Designing a minibinder against an Rrf2 family protein

A tyrosine sits on a helix near the start of the target, offering a binder both an aromatic ring to lean on and a hydroxyl to hydrogen-bond with. The target is an Rrf2 family protein, a putative transcriptional regulator from the Terrabacteria group, and the site also includes several lysines and arginines and a short loop. All structures and binding effects described here are computed predictions, with no laboratory measurement behind them.

Target sequence: MLVSTKGRYAMRLMTDVARYQCLGPVPLRDVAERENISVKYLEQLARPLVHSDLLHSTRGKGGGYRLTRPASEIKAGDILRAAEGTTIPVACNGLLEDCPRTTECASINFWVGLDRVIEDYVDAVTLADIIVE

Starting binder, 64 residues: SEELRRKIKELEELLEDLKKDAEETIQKRIKNGPTKKTETFLPNTIDIIISTAEEITILKILLQ

Predicted starting complex, target first:
Amino acid sequence: MLVSTKGRYAMRLMTDVARYQCLGPVPLRDVAERENISVKYLEQLARPLVHSDLLHSTRGKGGGYRLTRPASEIKAGDILRAAEGTTIPVACNGLLEDCPRTTECASINFWVGLDRVIEDYVDAVTLADIIVE
Amino acid sequence: SEELRRKIKELEELLEDLKKDAEETIQKRIKNGPTKKTETFLPNTIDIIISTAEEITILKILLQ
């Protein structure tokens, strides 16, 4: 699994929504102000998070975003996978599928093992765990 | 494909908006001096600009 710029900022978006949604739907302008991130970039990040059913949007004045379920039920891995989009052009990432060099990579077992450790970690951590500290 | 072309266009528009945001922040920094806000927002925005440009480059290669 890759942890890209998209993943890092998607996590910051999700944690901010989780922390402030008790005050009502969280507008992206408020996230942008608190996190010092471009609101235009947050708009791009929010789309895959809504598509993956991690955020719910409320339109109109007083609108914004909320989590679709409790933070304790949202895995860090769910957020990272949603944020990376539909195509990741990385030779060994997604590491055994569709990579034409899989059978030729002498170190493939090492990368598969590392990927599994990473996947196990991000799927063992919830959004609730992250916002505690 | 049409999906790749559409995604490239969206990213190019985002990149232009990000460059504009960065330039405005640089001008504020020059005019008024550095603040906690400019010194946080500018590195974040540059990081995102670089990432967006890399994604555009990769997608254009795939389109060929």
């Amino acid at each position: 699994m890759l942890v890209s710029t998209k993943g890092r900022y998607a996590m910051r978006l999700m944690t901010d929504v989780a922390r402030y949604q008790c005050l009502g739907p969280v507008p992206l302008r408020d996230v942008a102000e608190r996190e010092n991130i471009s609101v235009k970039y947050l708009e791009q990040l929010a789309r895959p998070l809504v598509h993956s059913d991690l955020l719910h949007s409320t339109r109109g004045k007083g609108g914004g975003y909320r989590l679709t379920r409790p933070a304790s039920e949202i895995k860090a891995g769910d957020i990272l996978r949603a944020a990376e989009g539909t195509t990741i052009p990385v030779a060994c990432n997604g590491l055994l599928e569709d990579c034409p060099r899989t059978t030729e990579c002498a170190s493939i077992n090492f990368w598969v093992g590392l990927d599994r450790v990473i996947e196990d970690y991000v799927d063992a951590v919830t959004l609730a765990d992250i916002i505690v500290e | 494909s049409e999906e790749l072309r559409r995604k490239i266009k969206e990213l190019e528009e985002l990149l232009e908006d990000l460059k504009k945001d960065a330039e405005e922040t640089i001008q504020k920094r020059i005019k008024n001096g550095p603040t906690k806000k400019t010194e946080t927002f500018l590195p974040n925005t540059i990081d995102i600009i670089i990432s967006t440009a890399e994604e555009i480059t990769i997608l254009k290669i795939l389109l060929q």

The binder's first helix meets target Lys40, Tyr41, Gln44 and Arg47. Its second runs past the target's Asn36 to Ser38 loop and that opening tyrosine, Tyr9. Each variant edits the best binder so far, called the parent.

The first variant is p.Leu14Asp/p.Asn44Asp. Leu14, on the binder's first helix, rests against target Lys40, Tyr41 and Gln44, while Asn44, on its second, hydrogen-bonds to target Tyr9 and the Asn36 backbone. This is a far poorer predicted binder, with no reliable placement on the target. Burying charge is costly, which could count against either aspartate.

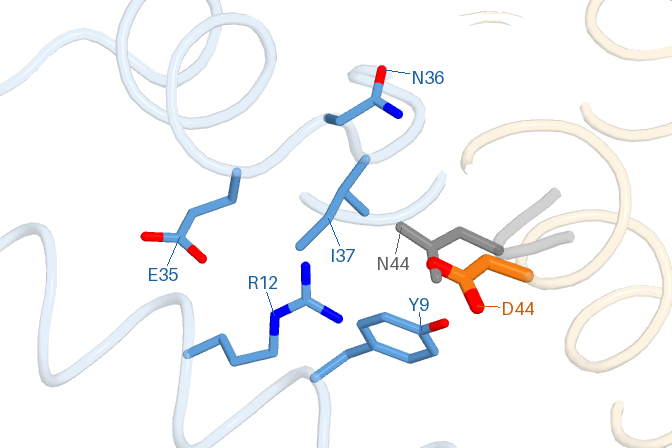
Binder edit p.Asn44Asp, with the old side chain gray, the new one orange, and target residues including Tyr9 and Asn36 blue. These views use one predicted model apiece and draw its polar contacts as dashes; the text counts only contacts that most of the models share.

In p.Glu10Gln/p.Ser51Thr, the binder's first-helix Glu10 starts out salt-bridged to target Arg47, and its second-helix Ser51 touches target Thr5. The result is a poorer predicted binder whose position is uncertain. Neutralizing the glutamate or crowding in a branched threonine might be responsible.

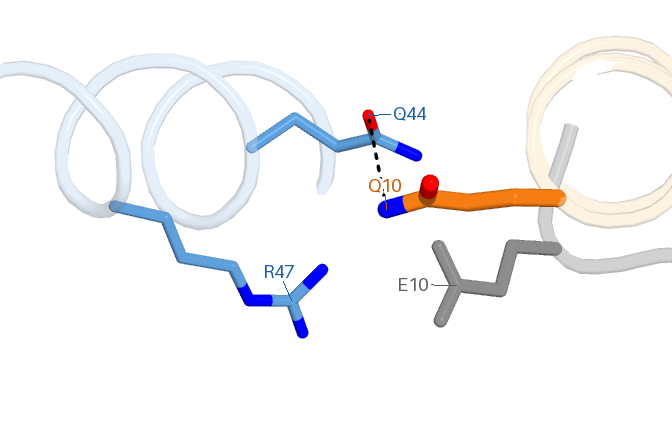
Binder edit p.Glu10Gln beside target Gln44 and Arg47.

Next comes p.Phe41Gly/p.Leu62Met, both on the second helix. Binder Phe41 covers target Asn36, Ile37 and Ser38, whereas binder Leu62 has no consistent partner. The variant is a poorer predicted binder and cannot be placed confidently. Glycine is the likelier culprit, since it removes the ring and tends to loosen helices.

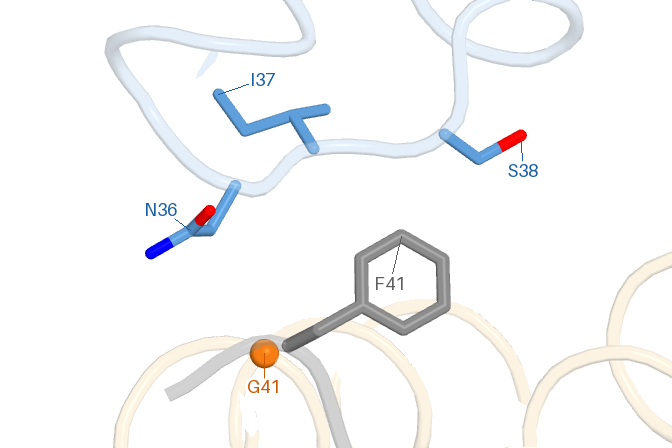
Binder edit p.Phe41Gly with target Asn36, Ile37 and Ser38.

The pair p.Thr40Ile/p.Phe41Thr changes the same phenylalanine and its neighbor Thr40, which lies against target Asn36. A far poorer predicted binder results, with no dependable contacts to inspect. Threonine may cover too little of the loop, though the bulkier isoleucine could also interfere.

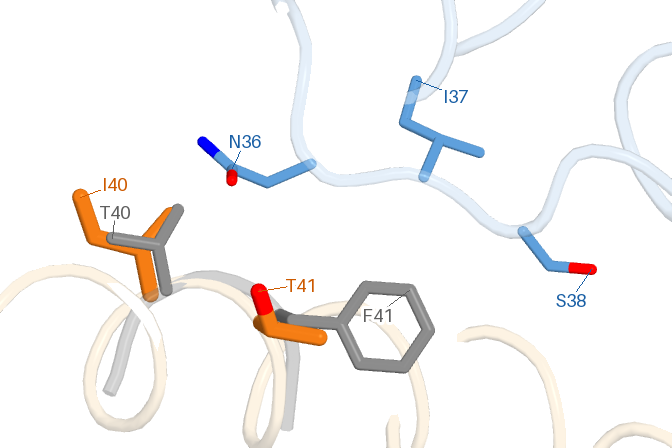
Binder edits p.Thr40Ile/p.Phe41Thr with target Asn36, Ile37 and Ser38.

With p.Leu18Val/p.Phe41Thr, the loop-covering ring is replaced along with first-helix Leu18, which only grazes target Ser38. This too is a far poorer predicted binder without a settled position. The shared threonine edit points toward a need for the ring, although it is never tested alone.

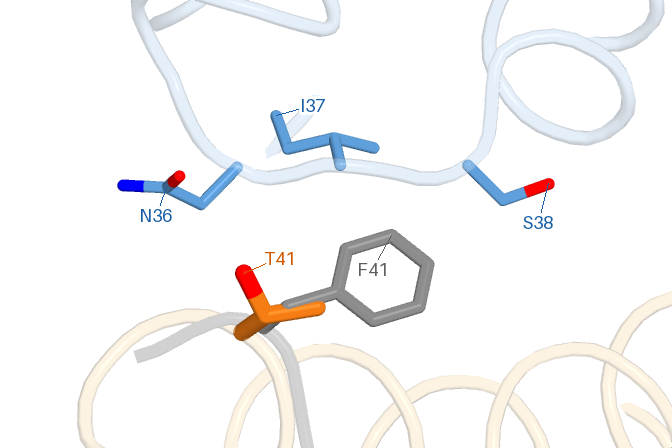
Binder edit p.Phe41Thr near target Asn36, Ile37 and Ser38.

Variant p.Asn44Tyr/p.Asp47Glu alters two second-helix residues that hydrogen-bond to target Tyr9, with the aspartate also salt-bridging target Arg8. It is a better predicted binder and becomes the parent. Binder Tyr44 packs against target Tyr9, Arg12 and Asn36, and binder Thr40 gains a hydrogen bond to that asparagine. Binder Glu47 keeps the aspartate's bonds and adds packing against target Thr5 and Tyr9. Both larger side chains may fill the interface better, so neither gets sole credit.

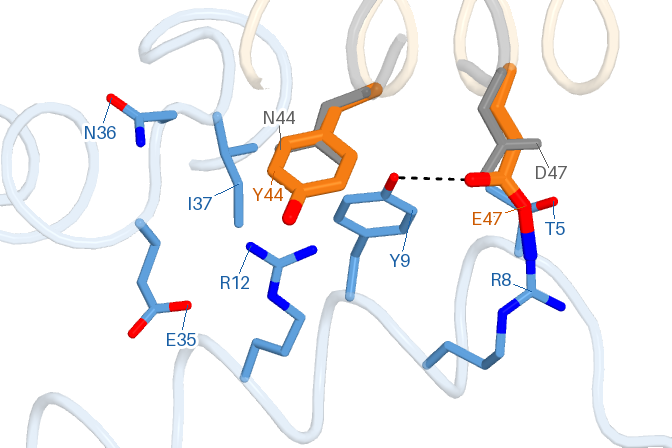
Binder edits p.Asn44Tyr/p.Asp47Glu among target Thr5, Arg8, Tyr9, Arg12 and Asn36.

From this parent, p.Phe41Val/p.Tyr44Trp replaces the ring on target Ile37 and Ser38 and the ring on target Tyr9, Arg12 and Asn36. It is a far poorer predicted binder, with an unresolved binding position. Valine may be too small for its place, or tryptophan too large.

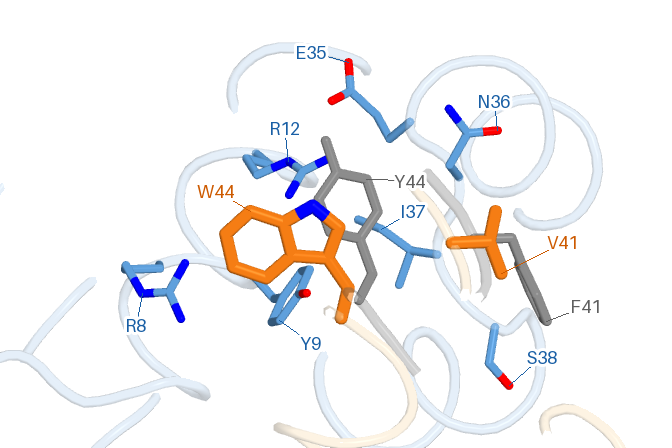
Binder edits p.Phe41Val/p.Tyr44Trp with target Tyr9, Arg12 and Asn36 to Ser38.

In p.Asp17Glu/p.Lys37Ser, the binder's first-helix Asp17 initially touches target Lys40. Its second-helix Lys37 forms a salt bridge with target Glu33 and hydrogen-bonds to that residue's backbone and to target Asn36. The outcome is a far poorer predicted binder that lacks a trustworthy placement. Short, neutral serine probably cannot replace the lysine's links.

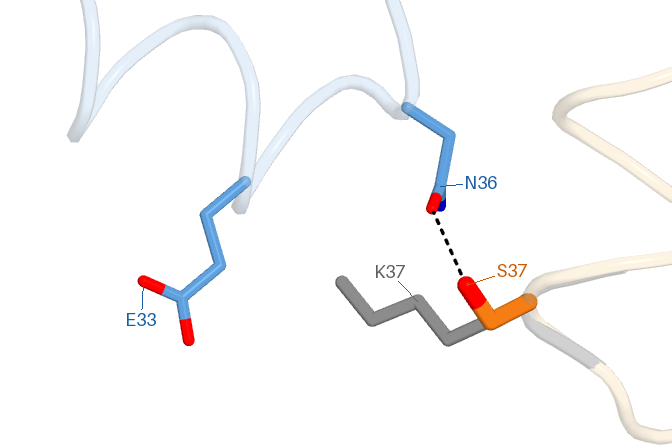
Binder edit p.Lys37Ser beside target Glu33 and Asn36.

The edits p.Leu14Phe/p.Glu47Asn exchange the leucine on target Lys40, Tyr41 and Gln44 and the glutamate on target Thr5, Arg8 and Tyr9. They give a far poorer predicted binder whose contacts cannot be read reliably. Phenylalanine may not fit, and asparagine cannot form the salt bridge.

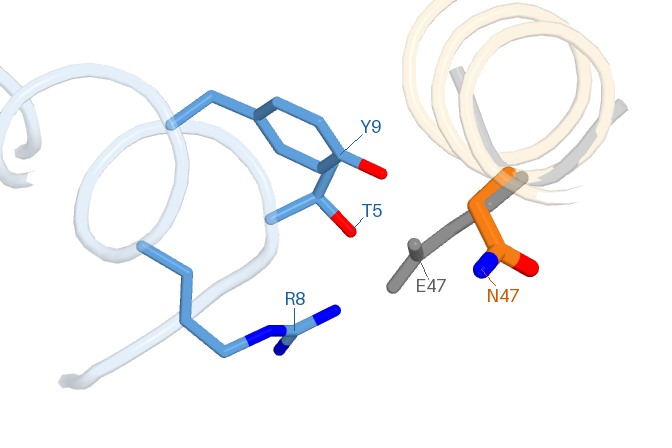
Binder edit p.Glu47Asn, overlaid on the parent's pose, with target Thr5, Arg8 and Tyr9.

Variant p.Leu14Tyr/p.Tyr44Arg changes that same leucine and the tyrosine lying on target Tyr9, Arg12 and Asn36. It is a far poorer predicted binder, again with no clear arrangement. The new arginine might be repelled by target Arg12, and the new ring might crowd the leucine's space.

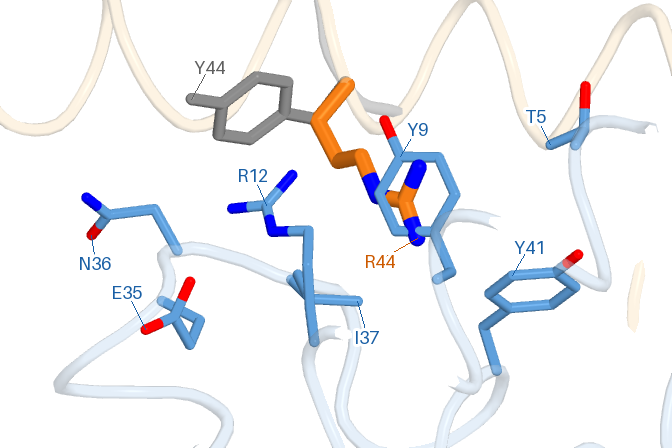
Binder edit p.Tyr44Arg, overlaid on the parent's pose, with target Tyr9, Arg12 and Asn36.

Next, p.Lys37Tyr/p.Tyr44Met replaces the lysine bonded to target Glu33 and Asn36, plus the same tyrosine. This is a far poorer predicted binder. Binder Tyr37 merely rests on target Asn36, and binder Met44 reaches target Tyr9 and Asn36 but not Arg12. The binder also loses its Thr40 hydrogen bond and the packing of its Glu47 on target Tyr9. Losing the lysine's polar network plausibly contributes.

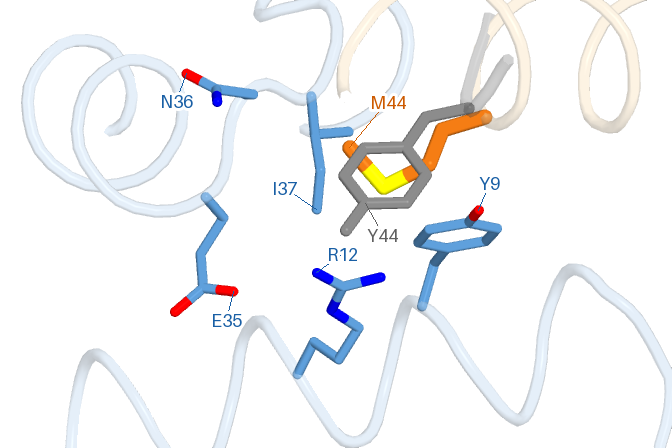
Binder edit p.Tyr44Met near target Tyr9, Arg12 and Asn36.

In p.Leu14Pro/p.Ile58Thr, the leucine against target Lys40, Tyr41 and Gln44 changes along with second-helix Ile58, which just brushes target Ile88. The variant is a far poorer predicted binder and has no convincing placement. Proline lacks the backbone hydrogen a helix needs, so it probably distorts the first helix.

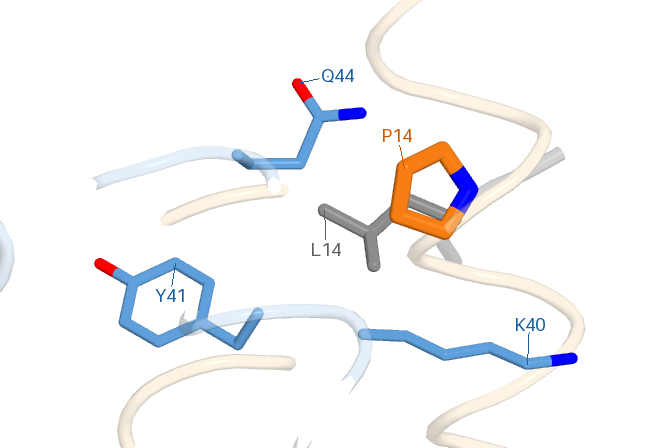
Binder edit p.Leu14Pro, overlaid on the parent's pose, with target Lys40, Tyr41 and Gln44.

The pair p.Lys7Arg/p.Asp21Glu alters two first-helix residues that scarcely reach target Gln44 and Ser38, respectively. The result is a better predicted binder, and both edits carry forward. Binder Arg7 now hydrogen-bonds to target Gln44, despite lying near the like charges of target Lys6 and Arg47. Binder Glu21 touches and hydrogen-bonds to target Ser38. Extra reach at unchanged charge seems to help at one or both positions.

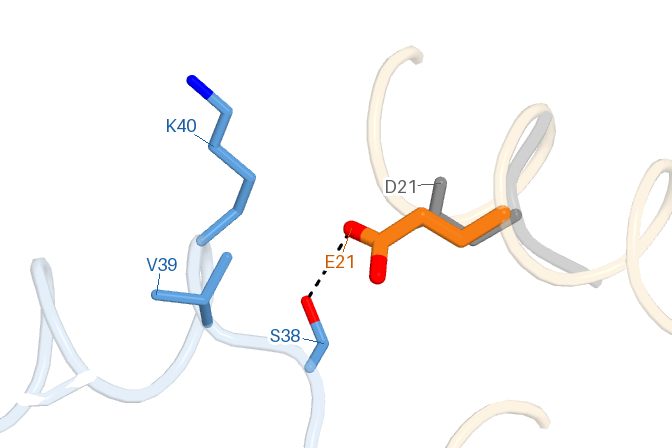
Binder edit p.Asp21Glu with target Ser38, Val39 and Lys40.

Variant p.Thr40Ala/p.Tyr44Asn trims the threonine hydrogen-bonded to target Asn36 and restores asparagine where tyrosine meets target Tyr9, Arg12 and Asn36. It is a better predicted binder and takes over as parent. Binder Ala40 still touches target Asn36, while binder Asn44 hydrogen-bonds to target Tyr9 and the backbones of Glu35 and Asn36. Those bonds, alanine's preference for helices, or both may explain the gain. This hints that binder Glu47 mattered more than Tyr44 when they arrived together.

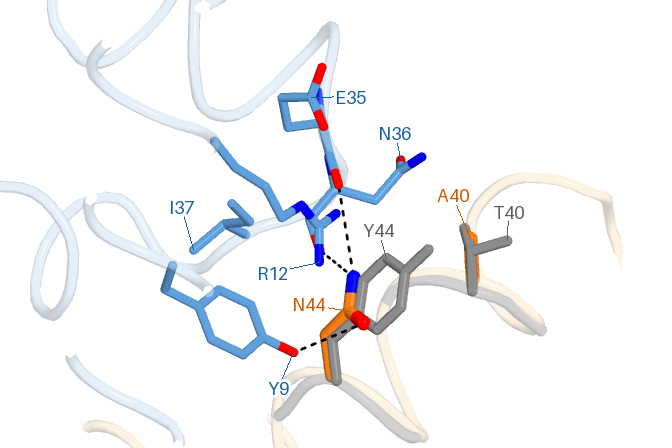
Binder edits p.Thr40Ala/p.Tyr44Asn with target Tyr9, Glu35 and Asn36.

At the same positions, p.Ala40Gly/p.Asn44Asp removes the methyl touching target Asn36 and swaps the backbone-binding amide for an acid. This makes a far poorer predicted binder. Binder Gly40 hardly reaches the target, and binder Asp44 keeps target Tyr9 and gains a salt bridge to target Arg12 but loses the backbone bonds. Elsewhere, binder Glu47 gains a hydrogen bond to target Thr5 but stops packing on Tyr9, and binder Asp17 and Lys37 lose bonds to target Lys40 and Asn36, respectively. Aspartate's side chain cannot donate hydrogen bonds to backbone carbonyls, which, with glycine's flexibility, may outweigh the new charge pair.

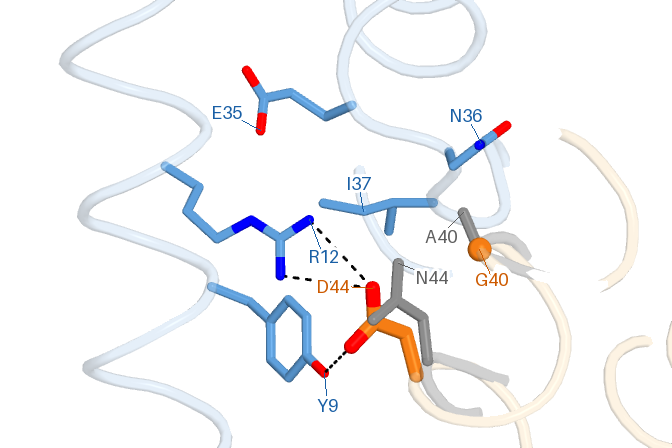
Binder edits p.Ala40Gly/p.Asn44Asp with target Tyr9, Arg12, Glu35 and Asn36.

In p.Glu21Asp/p.Lys37Ile, the outgoing glutamate bonds to target Ser38 and the outgoing lysine to target Glu33 and Asn36. The variant is a far poorer predicted binder. The aspartate only skims target Ser38, the isoleucine only skims target Asn36, and binder Asp17 loses its salt bridge to target Lys40. Both replacements seem too short, and isoleucine also lacks a polar tip.

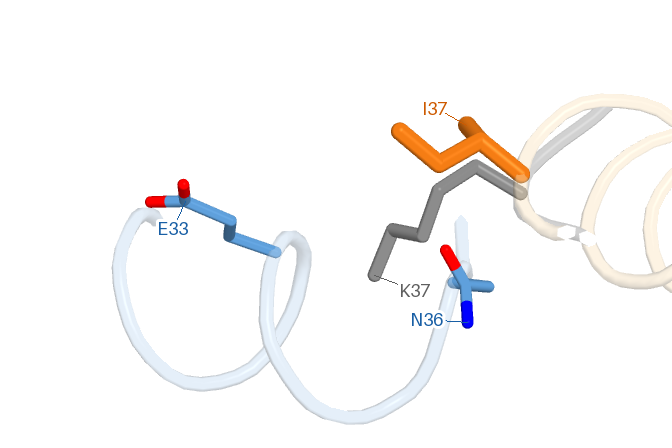
Binder edit p.Lys37Ile beside target Glu33 and Asn36.

The best design overall carries p.Lys7Arg/p.Asp21Glu/p.Thr40Ala/p.Asp47Glu. It is a far better predicted binder than the starting design, with a confidently modelled interface.

Final binder: SEELRRRIKELEELLEDLKKEAEETIQKRIKNGPTKKTEAFLPNTIEIIISTAEEITILKILLQ

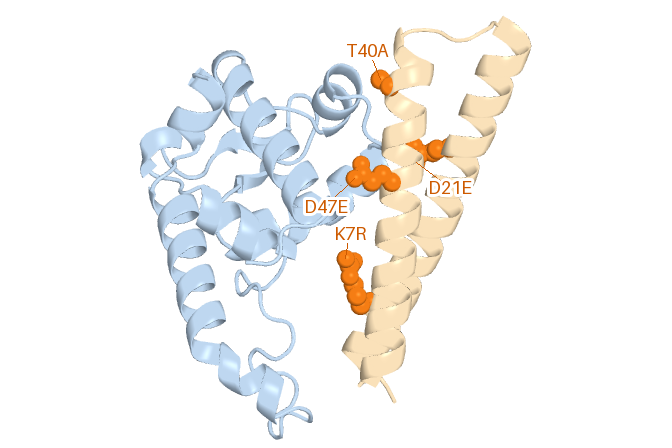
The final complex, with the target pale blue, the binder pale orange and side chains that differ from the start as orange spheres.

Because the edits come in pairs, preferences at single positions remain inferences. On the binder's second helix, the predictions favor lysine at 37 for target Glu33 and Asn36, a small alanine at 40, and phenylalanine at 41 to cover the loop. They also favor asparagine at 44 to link target Tyr9 with the loop backbone, and glutamate at 47 for target Arg8 and Tyr9. Binder Ile48, against target Tyr9 and Tyr41, and binder Glu55, paired with target Lys6, persist but are never varied.

On the first helix, the predictions favor leucine at 14, acids at 10 and 17 facing target Arg47 and Lys40, and long polar side chains at 7 and 21 that reach target Gln44 and Ser38. They argue against replacing binder Lys37, shrinking binder Phe41, putting a charge at binder position 44, or placing an acid, an aromatic ring or proline at binder position 14.